# Designing an antibody Fv against a gammaproteobacterial toxin

The target is a toxin from Gammaproteobacteria: MNRRYQLRQHAKDDLEQIWLYSAKQWGKAQANRYLSQLFHCLNQLADDPGLGTNREDLRPGYYSFSILQHRVFYLPNDTGIDVIAIIHQRMDVKSTNI

The starting Fv, with its heavy and light chains each numbered sequentially: VH: EVQLVQSGAEVKKPGASVKVSCKASGYSFTDYIMHWVRQAPGQGLEWIGGIALEYDITFYRRKFQGRVTMTADTSTSTVYMELSSLRSEDTAVYYCARGPLRSSERIYWGQGTLVTVSS VL: DVQVTQSPSSLSASVGDRVTITCRSSESDGWRLLLLQISWYLHKPGKAPQLLIYEDSKRASGVPDRFSGSGSGTDFTLTISSLQPEDFATYYCQQNLFHSLTFGQGTKVEIK

Computed backbone of the complex, before any changes:
């Protein structure tokens, strides 16, 4: 079974903001490395969507999984995952935020 | 409502510098990236670079690296672009543009500033 | 720097013609390609560029159905199914990747 992930637009916007923040804090080279690591972990999560925690408290079918300093919110599907948002691990998350 | 007002036309000699200003209003100034784009006579739009105001990070197209500096003054909601070592091929209309952070947003343009480089 | 190349640079057409413009990005990094998106703009002298297509294929609000975008990865196409008098303009593809705003060199669509 081929497993893949897709990024919703909100998740793409989140990744851009993560890059900007990381570039400010640690420089552009480190920001590139951080995003590369995030995408590597997303591939691994797409291969085994059950690694995450069920988040029915937010929305039906939602899961979350921590990658580096961020939490990935996603919906598993037949081919992998649908990435909804990528939010810093220290932020409170409500259903209106995703 | 969104308004970008640029400084007036400039005539410069080769080797000089020019500094163009762009005063923004009608939106949260630091929430967006301000870009600079130019259009030489008979040519298309060319992105020069931008400044991510919230993070104070600048991005320059490689061909301008070393010749361009972008700065901002948040107290006056104004962005500046300085281009040095001017050549005749730098003759163009220079636009500030509040670009999209997301692809679904439209770009808001200043009125343009003609910079003419001639001996 | 990433290049965005349009083809053709100009074309002549009549009202009612089908027009196709292509756009290619030189971006090659795998994960950056996943974030890369193309917008298409219509530009007339003395006016601000008008957004036609965003996120590769979505029509902006108020844009007629004759405009469609397609493509993925590095290769993208704008199609005007039946050219109208108001469509004679210069068209730009614009790559949005992170913080950069890379334009193609433009395609001038002229009346035959």

All structures and outcomes here come from computational prediction of the interface, and none is measured.

## 1. Heavy I57V + light Q37D

The first step examines heavy I57V + light Q37D, and predicted binding is essentially unaffected. In CDR-H2, heavy I57 rests against target A23 and K24, while the shorter valine reaches only K24. In CDR-L1, light Q37 hydrogen bonds to target Q9, which aspartate merely grazes. These losses seem tolerable together, and the starting Fv remains the working design.

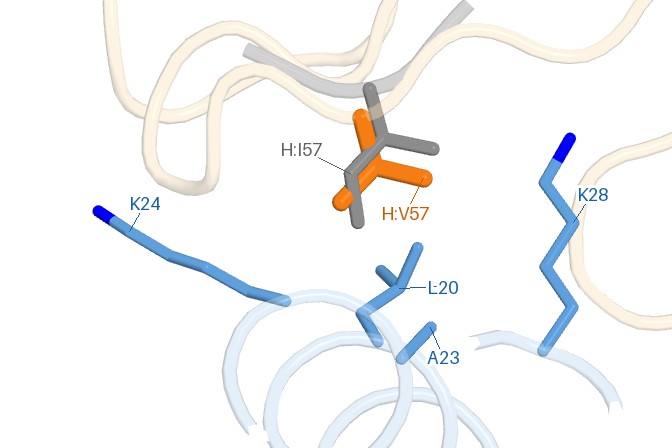
Heavy I57V, with the old side chain in gray, the new one in orange, and target L20, A23, K24 and K28 in blue. Only one of the repeated predictions is pictured each time, with dashes for its possible hydrogen bonds; the text goes by what most predictions agree on, which may be fewer bonds.

## 2. Light L34S

Relative to the working design, light L34S strengthens the predicted association. The CDR-L1 leucine lies against target Y5, on a strand, and F39, on a helix. Serine gives up F39 but stays against Y5 and adds a hydrogen bond to it. Tyrosine offers polar atoms as well as a ring, so a small hydrogen-bonding neighbor may suit it better than a purely hydrophobic one. The edit is carried forward.

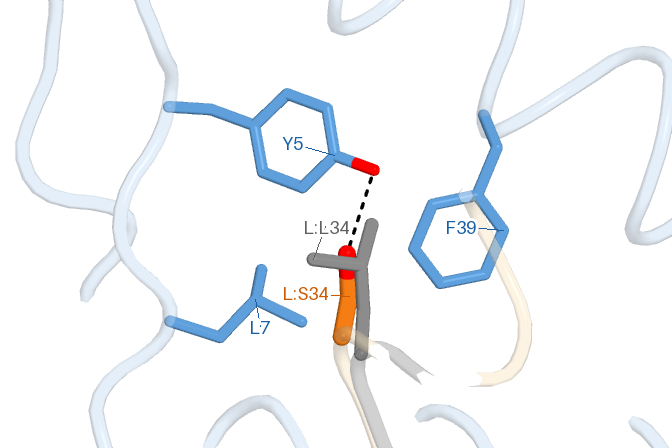
Light L34S with target Y5, L7 and F39.

## 3. Heavy L53I

With heavy L53I in place, the Fv is expected to bind about as well as before. Neither leucine nor isoleucine makes a lasting contact with the target from this CDR-H2 position, which probably explains why moving the branch point matters so little. The edit is not kept.

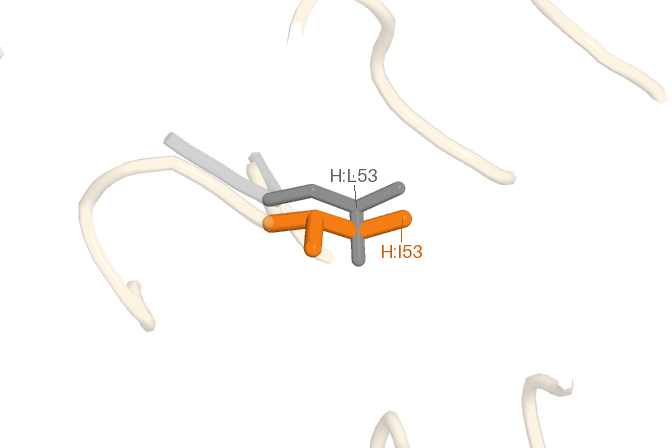
Heavy L53I, with no target residue near enough to be drawn.

## 4. Light H99Y

In the predictions, light H99Y appears neutral. The CDR-L3 histidine touches target L20. The larger tyrosine keeps that contact, reaches target E16 and hydrogen bonds to Q17 on the same helical surface. Extra contacts do not guarantee an improvement, perhaps because burying polar groups also costs them their interactions with water. Histidine stays.

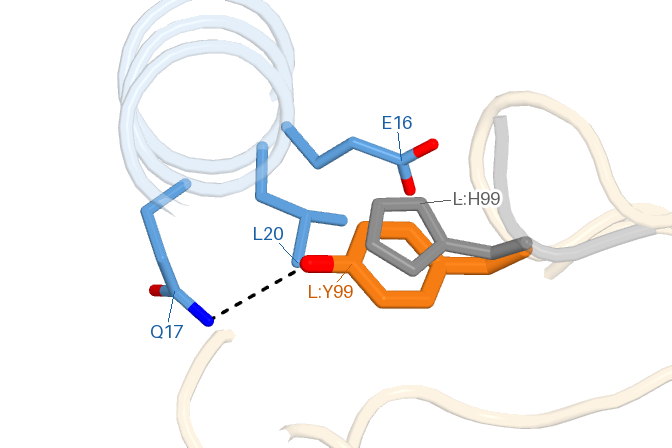
Light H99Y beside target E16, Q17 and L20.

## 5. Heavy Y55E

This step tests heavy Y55E, which leaves modelled binding about the same. The CDR-H2 tyrosine spreads across target L20, Y21 and K24, whereas glutamate touches only L20 and forms no salt bridge with the lysine. Elsewhere, light R32 gains a hydrogen bond to target N32. That may offset the lost ring, or the ring may contribute little. The working design is unchanged.

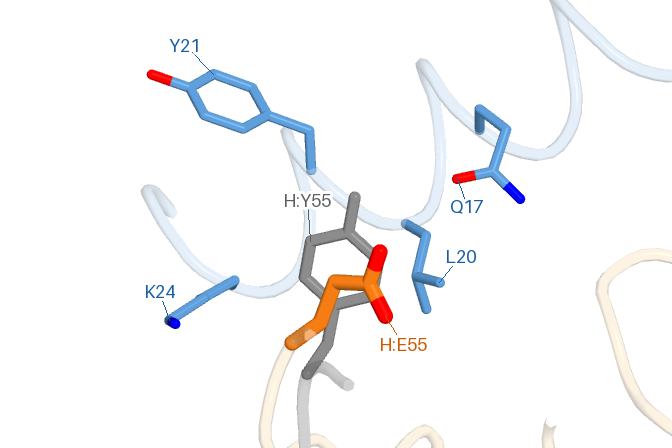
Heavy Y55E with target Q17, L20, Y21 and K24.

## 6. Heavy T58V

Compared with the working design, heavy T58V does not appreciably alter the computed association. This CDR-H2 residue hydrogen bonds to target K28 through its backbone, and valine does so just as threonine does. Swapping a hydroxyl for a methyl preserves the branched shape and presumably leaves the main chain in place. Threonine is retained.

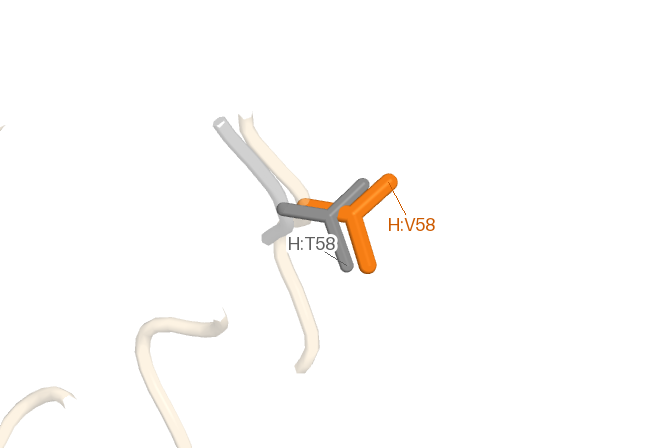
Heavy T58V, with no target residue close enough to appear.

## 7. Light L35I

Carrying light L35I, the Fv is predicted to bind much as before. The CDR-L1 leucine nestles among target K12, L15 and F39, a largely hydrophobic setting. Isoleucine only brushes these residues and target L7, while light F98 picks up a contact with target L15. The neighboring ring may make up for the looser fit. The edit is set aside.

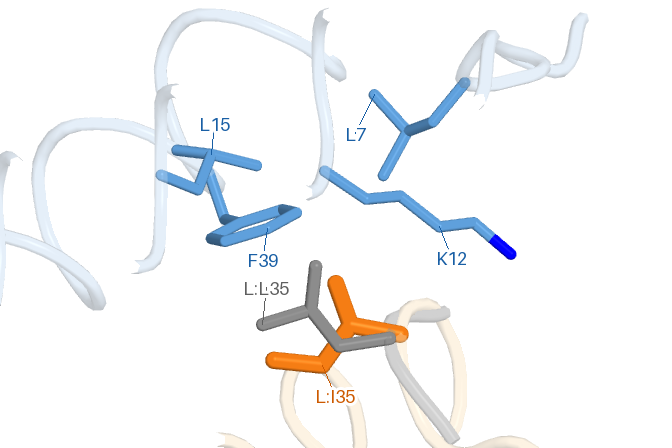
Light L35I among target L7, K12, L15 and F39.

## 8. Light Q37T

Light Q37T appears neutral for predicted binding. Glutamine is long enough to hydrogen bond to target Q9, but threonine makes only glancing contact with Q9 and K12. As in step 1, the bond disappears without evident cost, this time with no accompanying edit, so it probably contributes little in this design. Glutamine stays.

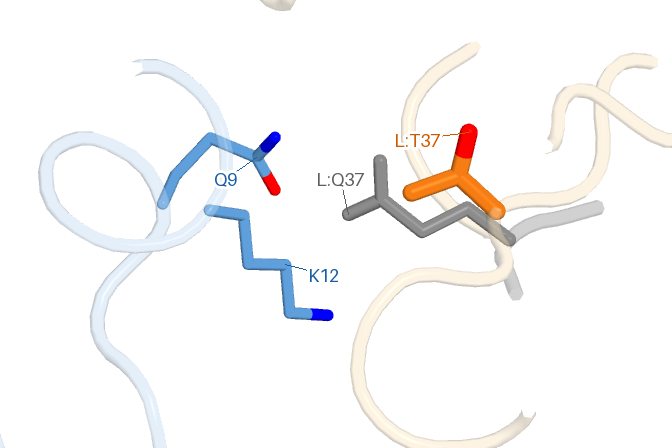
Light Q37T near target Q9 and K12.

## 9. Heavy L101F

Here the edit is heavy L101F, and computed binding is largely unaffected. In CDR-H3, leucine scarcely reaches target Q17, while phenylalanine settles against it. Covering a polar glutamine with a ring plausibly earns little hydrophobic benefit. The working design keeps leucine.

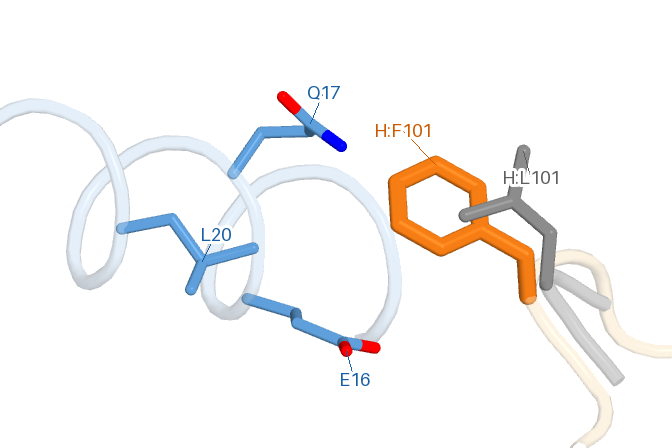
Heavy L101F with target E16, Q17 and L20.

## 10. Light E55Y

Against the working design, light E55Y leaves the predicted association about level. Both glutamate and tyrosine lean on target Q9 from CDR-L2. Since an acid and an aromatic residue fare alike, this contact seems to depend little on charge. The edit is not adopted.

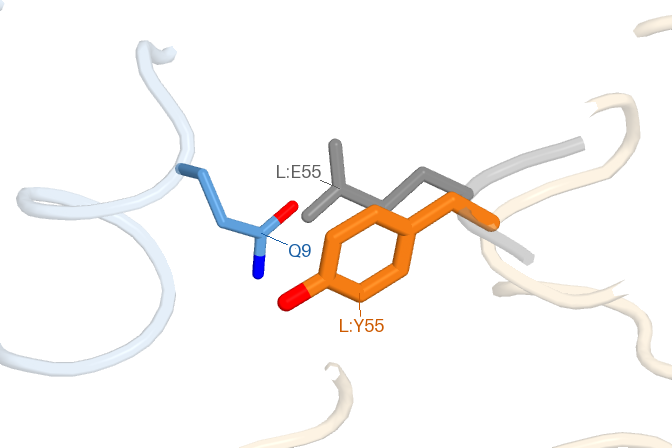
Light E55Y next to target Q9.

## 11. Heavy S103G + light Q37D

With heavy S103G + light Q37D, the Fv is expected to bind about the same. In CDR-H3, heavy S103 only skims target Q9, whereas glycine makes a backbone hydrogen bond to target D13. Heavy L101 also gains a backbone bond to target Q17. Meanwhile, light D37 loses glutamine's bond to target Q9 and has no stable partner. Gains and losses may cancel, or all may be small. Neither edit is kept at this step.

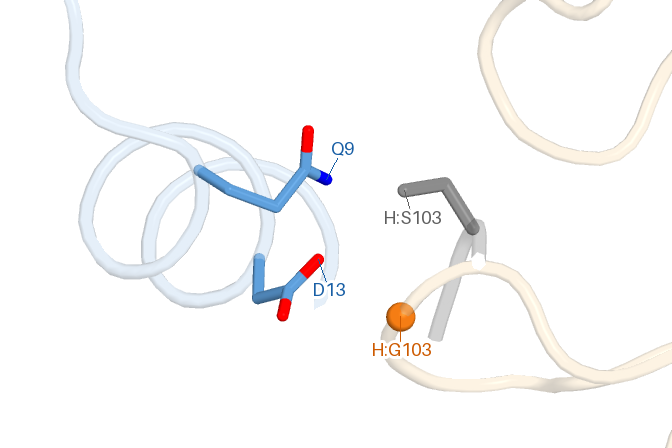
Heavy S103G with target Q9 and D13.

## 12. Light W31H

In the model, light W31H appears to compromise binding. The CDR-L1 tryptophan covers a helical patch formed by target L35, S36 and F39. Histidine keeps F39 but otherwise meets target M1, Y5 and N43, hydrogen bonding to Y5.

Its neighbors change too. Light S34 loses its own bond to target Y5 and touches target R3, to which light G30 gains a backbone bond. The likely lesson is that these new contacts cannot replace a broad hydrophobic ring on the helix together with the serine's bond. Tryptophan stays.

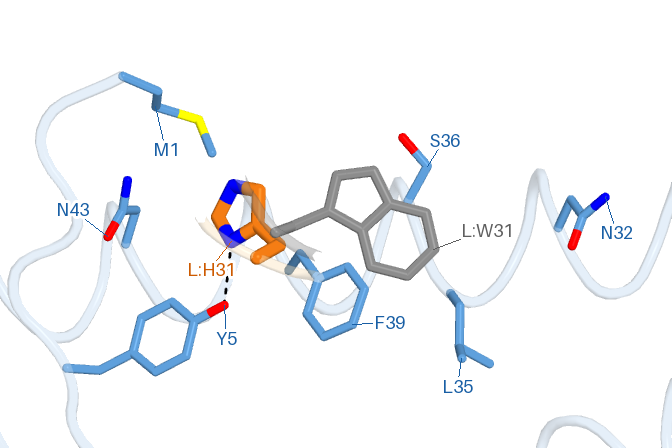
Light W31H with target M1, Y5, N32, L35, S36, F39 and N43.

## 13. Heavy I57V + light H99F

This step examines heavy I57V + light H99F, and predicted binding hardly moves. Heavy I57 contacts target L20, A23 and K24 in the working design, and valine retains only K24. Light F99 keeps histidine's contact with target L20 and adds E16, while heavy A52 also comes against L20. That leucine thus stays covered, which may explain the tolerance. Both edits are dropped.

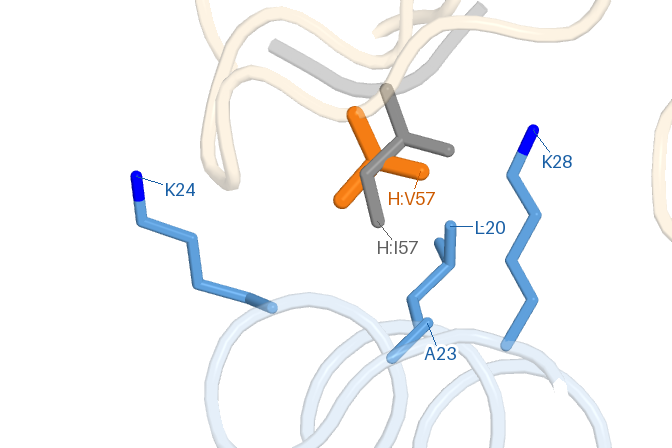
Heavy I57V beside target L20, A23, K24 and K28.

## 14. Light S34G

Relative to the working design, light S34G weakens the modelled association. Serine sits against target Y5 and hydrogen bonds to it. Glycine does neither and only grazes target L7 and K12, and a new contact between light W31 and target N32 does not make up the difference. Serine outperforms both the larger leucine and the smaller glycine, suggesting that its hydrogen bond matters more than small size alone. Glycine may also loosen the loop. Serine is retained.

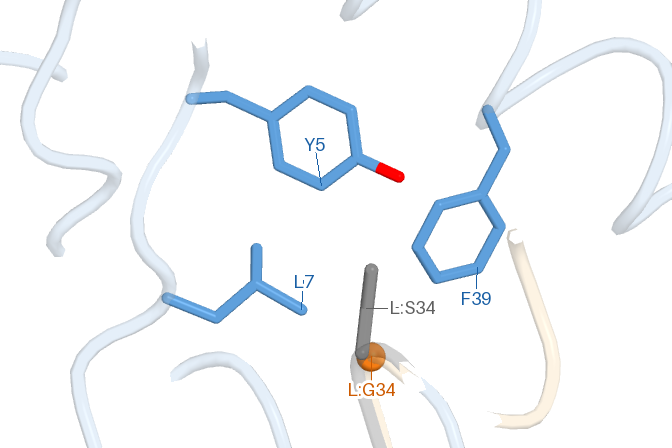
Light S34G with target Y5, L7 and F39.

## 15. Heavy S103G + heavy S104R

With heavy S103G + heavy S104R in place, the Fv is predicted to bind better. Heavy G103 again trades a faint contact with target Q9 for a backbone bond to D13. Heavy S104 has no consistent partner, but arginine forms salt bridges with target D13 and E16. Heavy R102 also gains a salt bridge to target D14 and a hydrogen bond to Q17.

Positive charge suits this acidic stretch of helix, and glycine may help the loop present it. Step 11 hints that glycine is insufficient alone, but neither edit is tested singly, so the credit belongs to the pair. Both enter the working design.

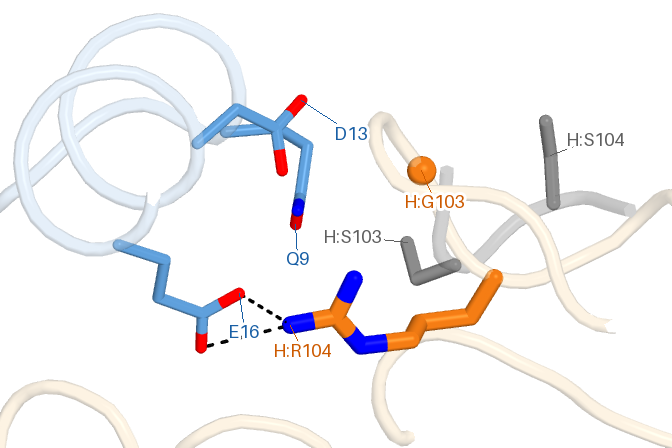
Heavy S103G + heavy S104R with target Q9, D13 and E16.

## 16. Light Q37E

Light Q37E appears to impair predicted binding. Glutamate exchanges the hydrogen bond to target Q9 for a salt bridge with K12. Heavy Y55 and the backbone of heavy L101 gain bonds to target Q17, while light H99 loses a bond to target E16.

These contacts do not clearly explain the decline. Threonine loses the Q9 bond harmlessly, and aspartate brings the same charge in two neutral pairs, although those steps precede the CDR-H3 change. Glutamine stays.

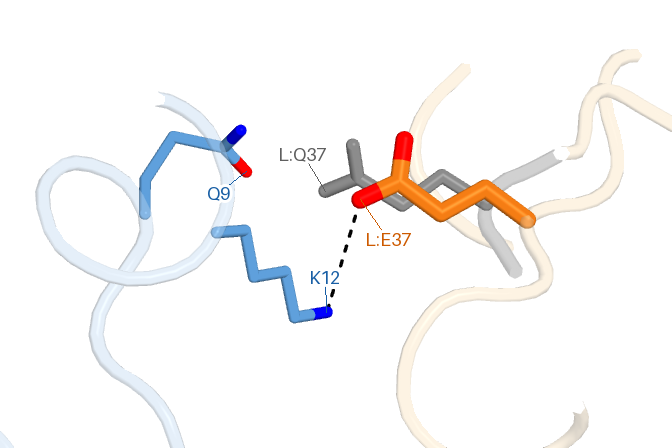
Light Q37E beside target Q9 and K12.

## 17. Light F98L

Here light F98L is examined, and it enhances predicted binding. The CDR-L3 phenylalanine touches target E16, W19 and L35, and leucine keeps E16 and W19. Light W31 gains contact with target N32, and light S34 with target F39. However, heavy R104 loses its salt bridge to target D13, and light H99 its hydrogen bond to target E16. A smaller hydrophobic residue may let CDR-L1 settle more closely, though the mixed changes leave this uncertain. The edit is carried forward.

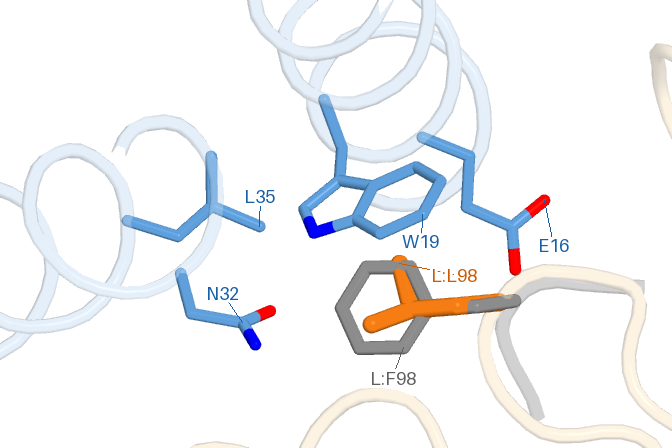
Light F98L with target E16, W19, N32 and L35.

## The resulting design

The best design combines light L34S + heavy S103G + heavy S104R + light F98L, and it is predicted to bind far better than the starting Fv.

Its sequence is: VH: EVQLVQSGAEVKKPGASVKVSCKASGYSFTDYIMHWVRQAPGQGLEWIGGIALEYDITFYRRKFQGRVTMTADTSTSTVYMELSSLRSEDTAVYYCARGPLRGRERIYWGQGTLVTVSS VL: DVQVTQSPSSLSASVGDRVTITCRSSESDGWRLSLLQISWYLHKPGKAPQLLIYEDSKRASGVPDRFSGSGSGTDFTLTISSLQPEDFATYYCQQNLLHSLTFGQGTKVEIK

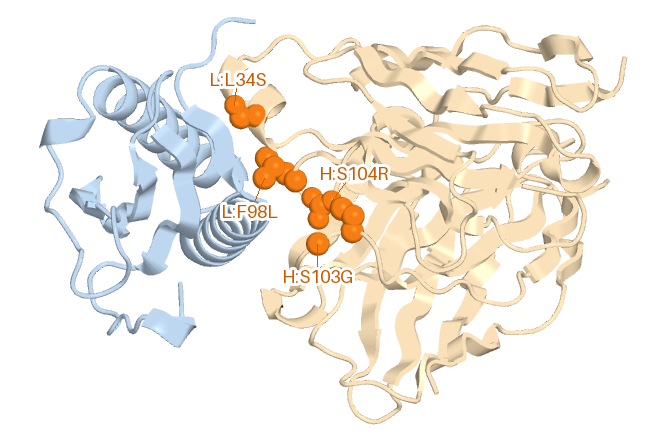
The whole final complex, with the target in pale blue, the binder in pale orange, and side chains that differ from the start as orange spheres.

## What this target wants from a binder

The predictions favor a light chain that covers the target's hydrophobic helical surface. Light W31 supplies a large ring over target L35 and F39, and light S34 a small hydrogen-bonding partner for target Y5. Beside target W19, leucine is preferred to phenylalanine at light position 98. Light position 35, near target L15, accepts leucine or isoleucine.

On the heavy chain, they favor a basic CDR-H3, with R102 and R104 facing target D14 and E16 and the backbone of G103 bonding to target D13. CDR-H2 covers the target from W19 to K28 and tolerates the edits tried, without gaining from them.

The predictions argue against histidine at light position 31, glycine at light position 34 and, at least alongside the edited CDR-H3, glutamate at light position 37. Larger aromatic residues at light positions 55 and 99 or heavy position 101 bring no expected benefit, even where they add contacts.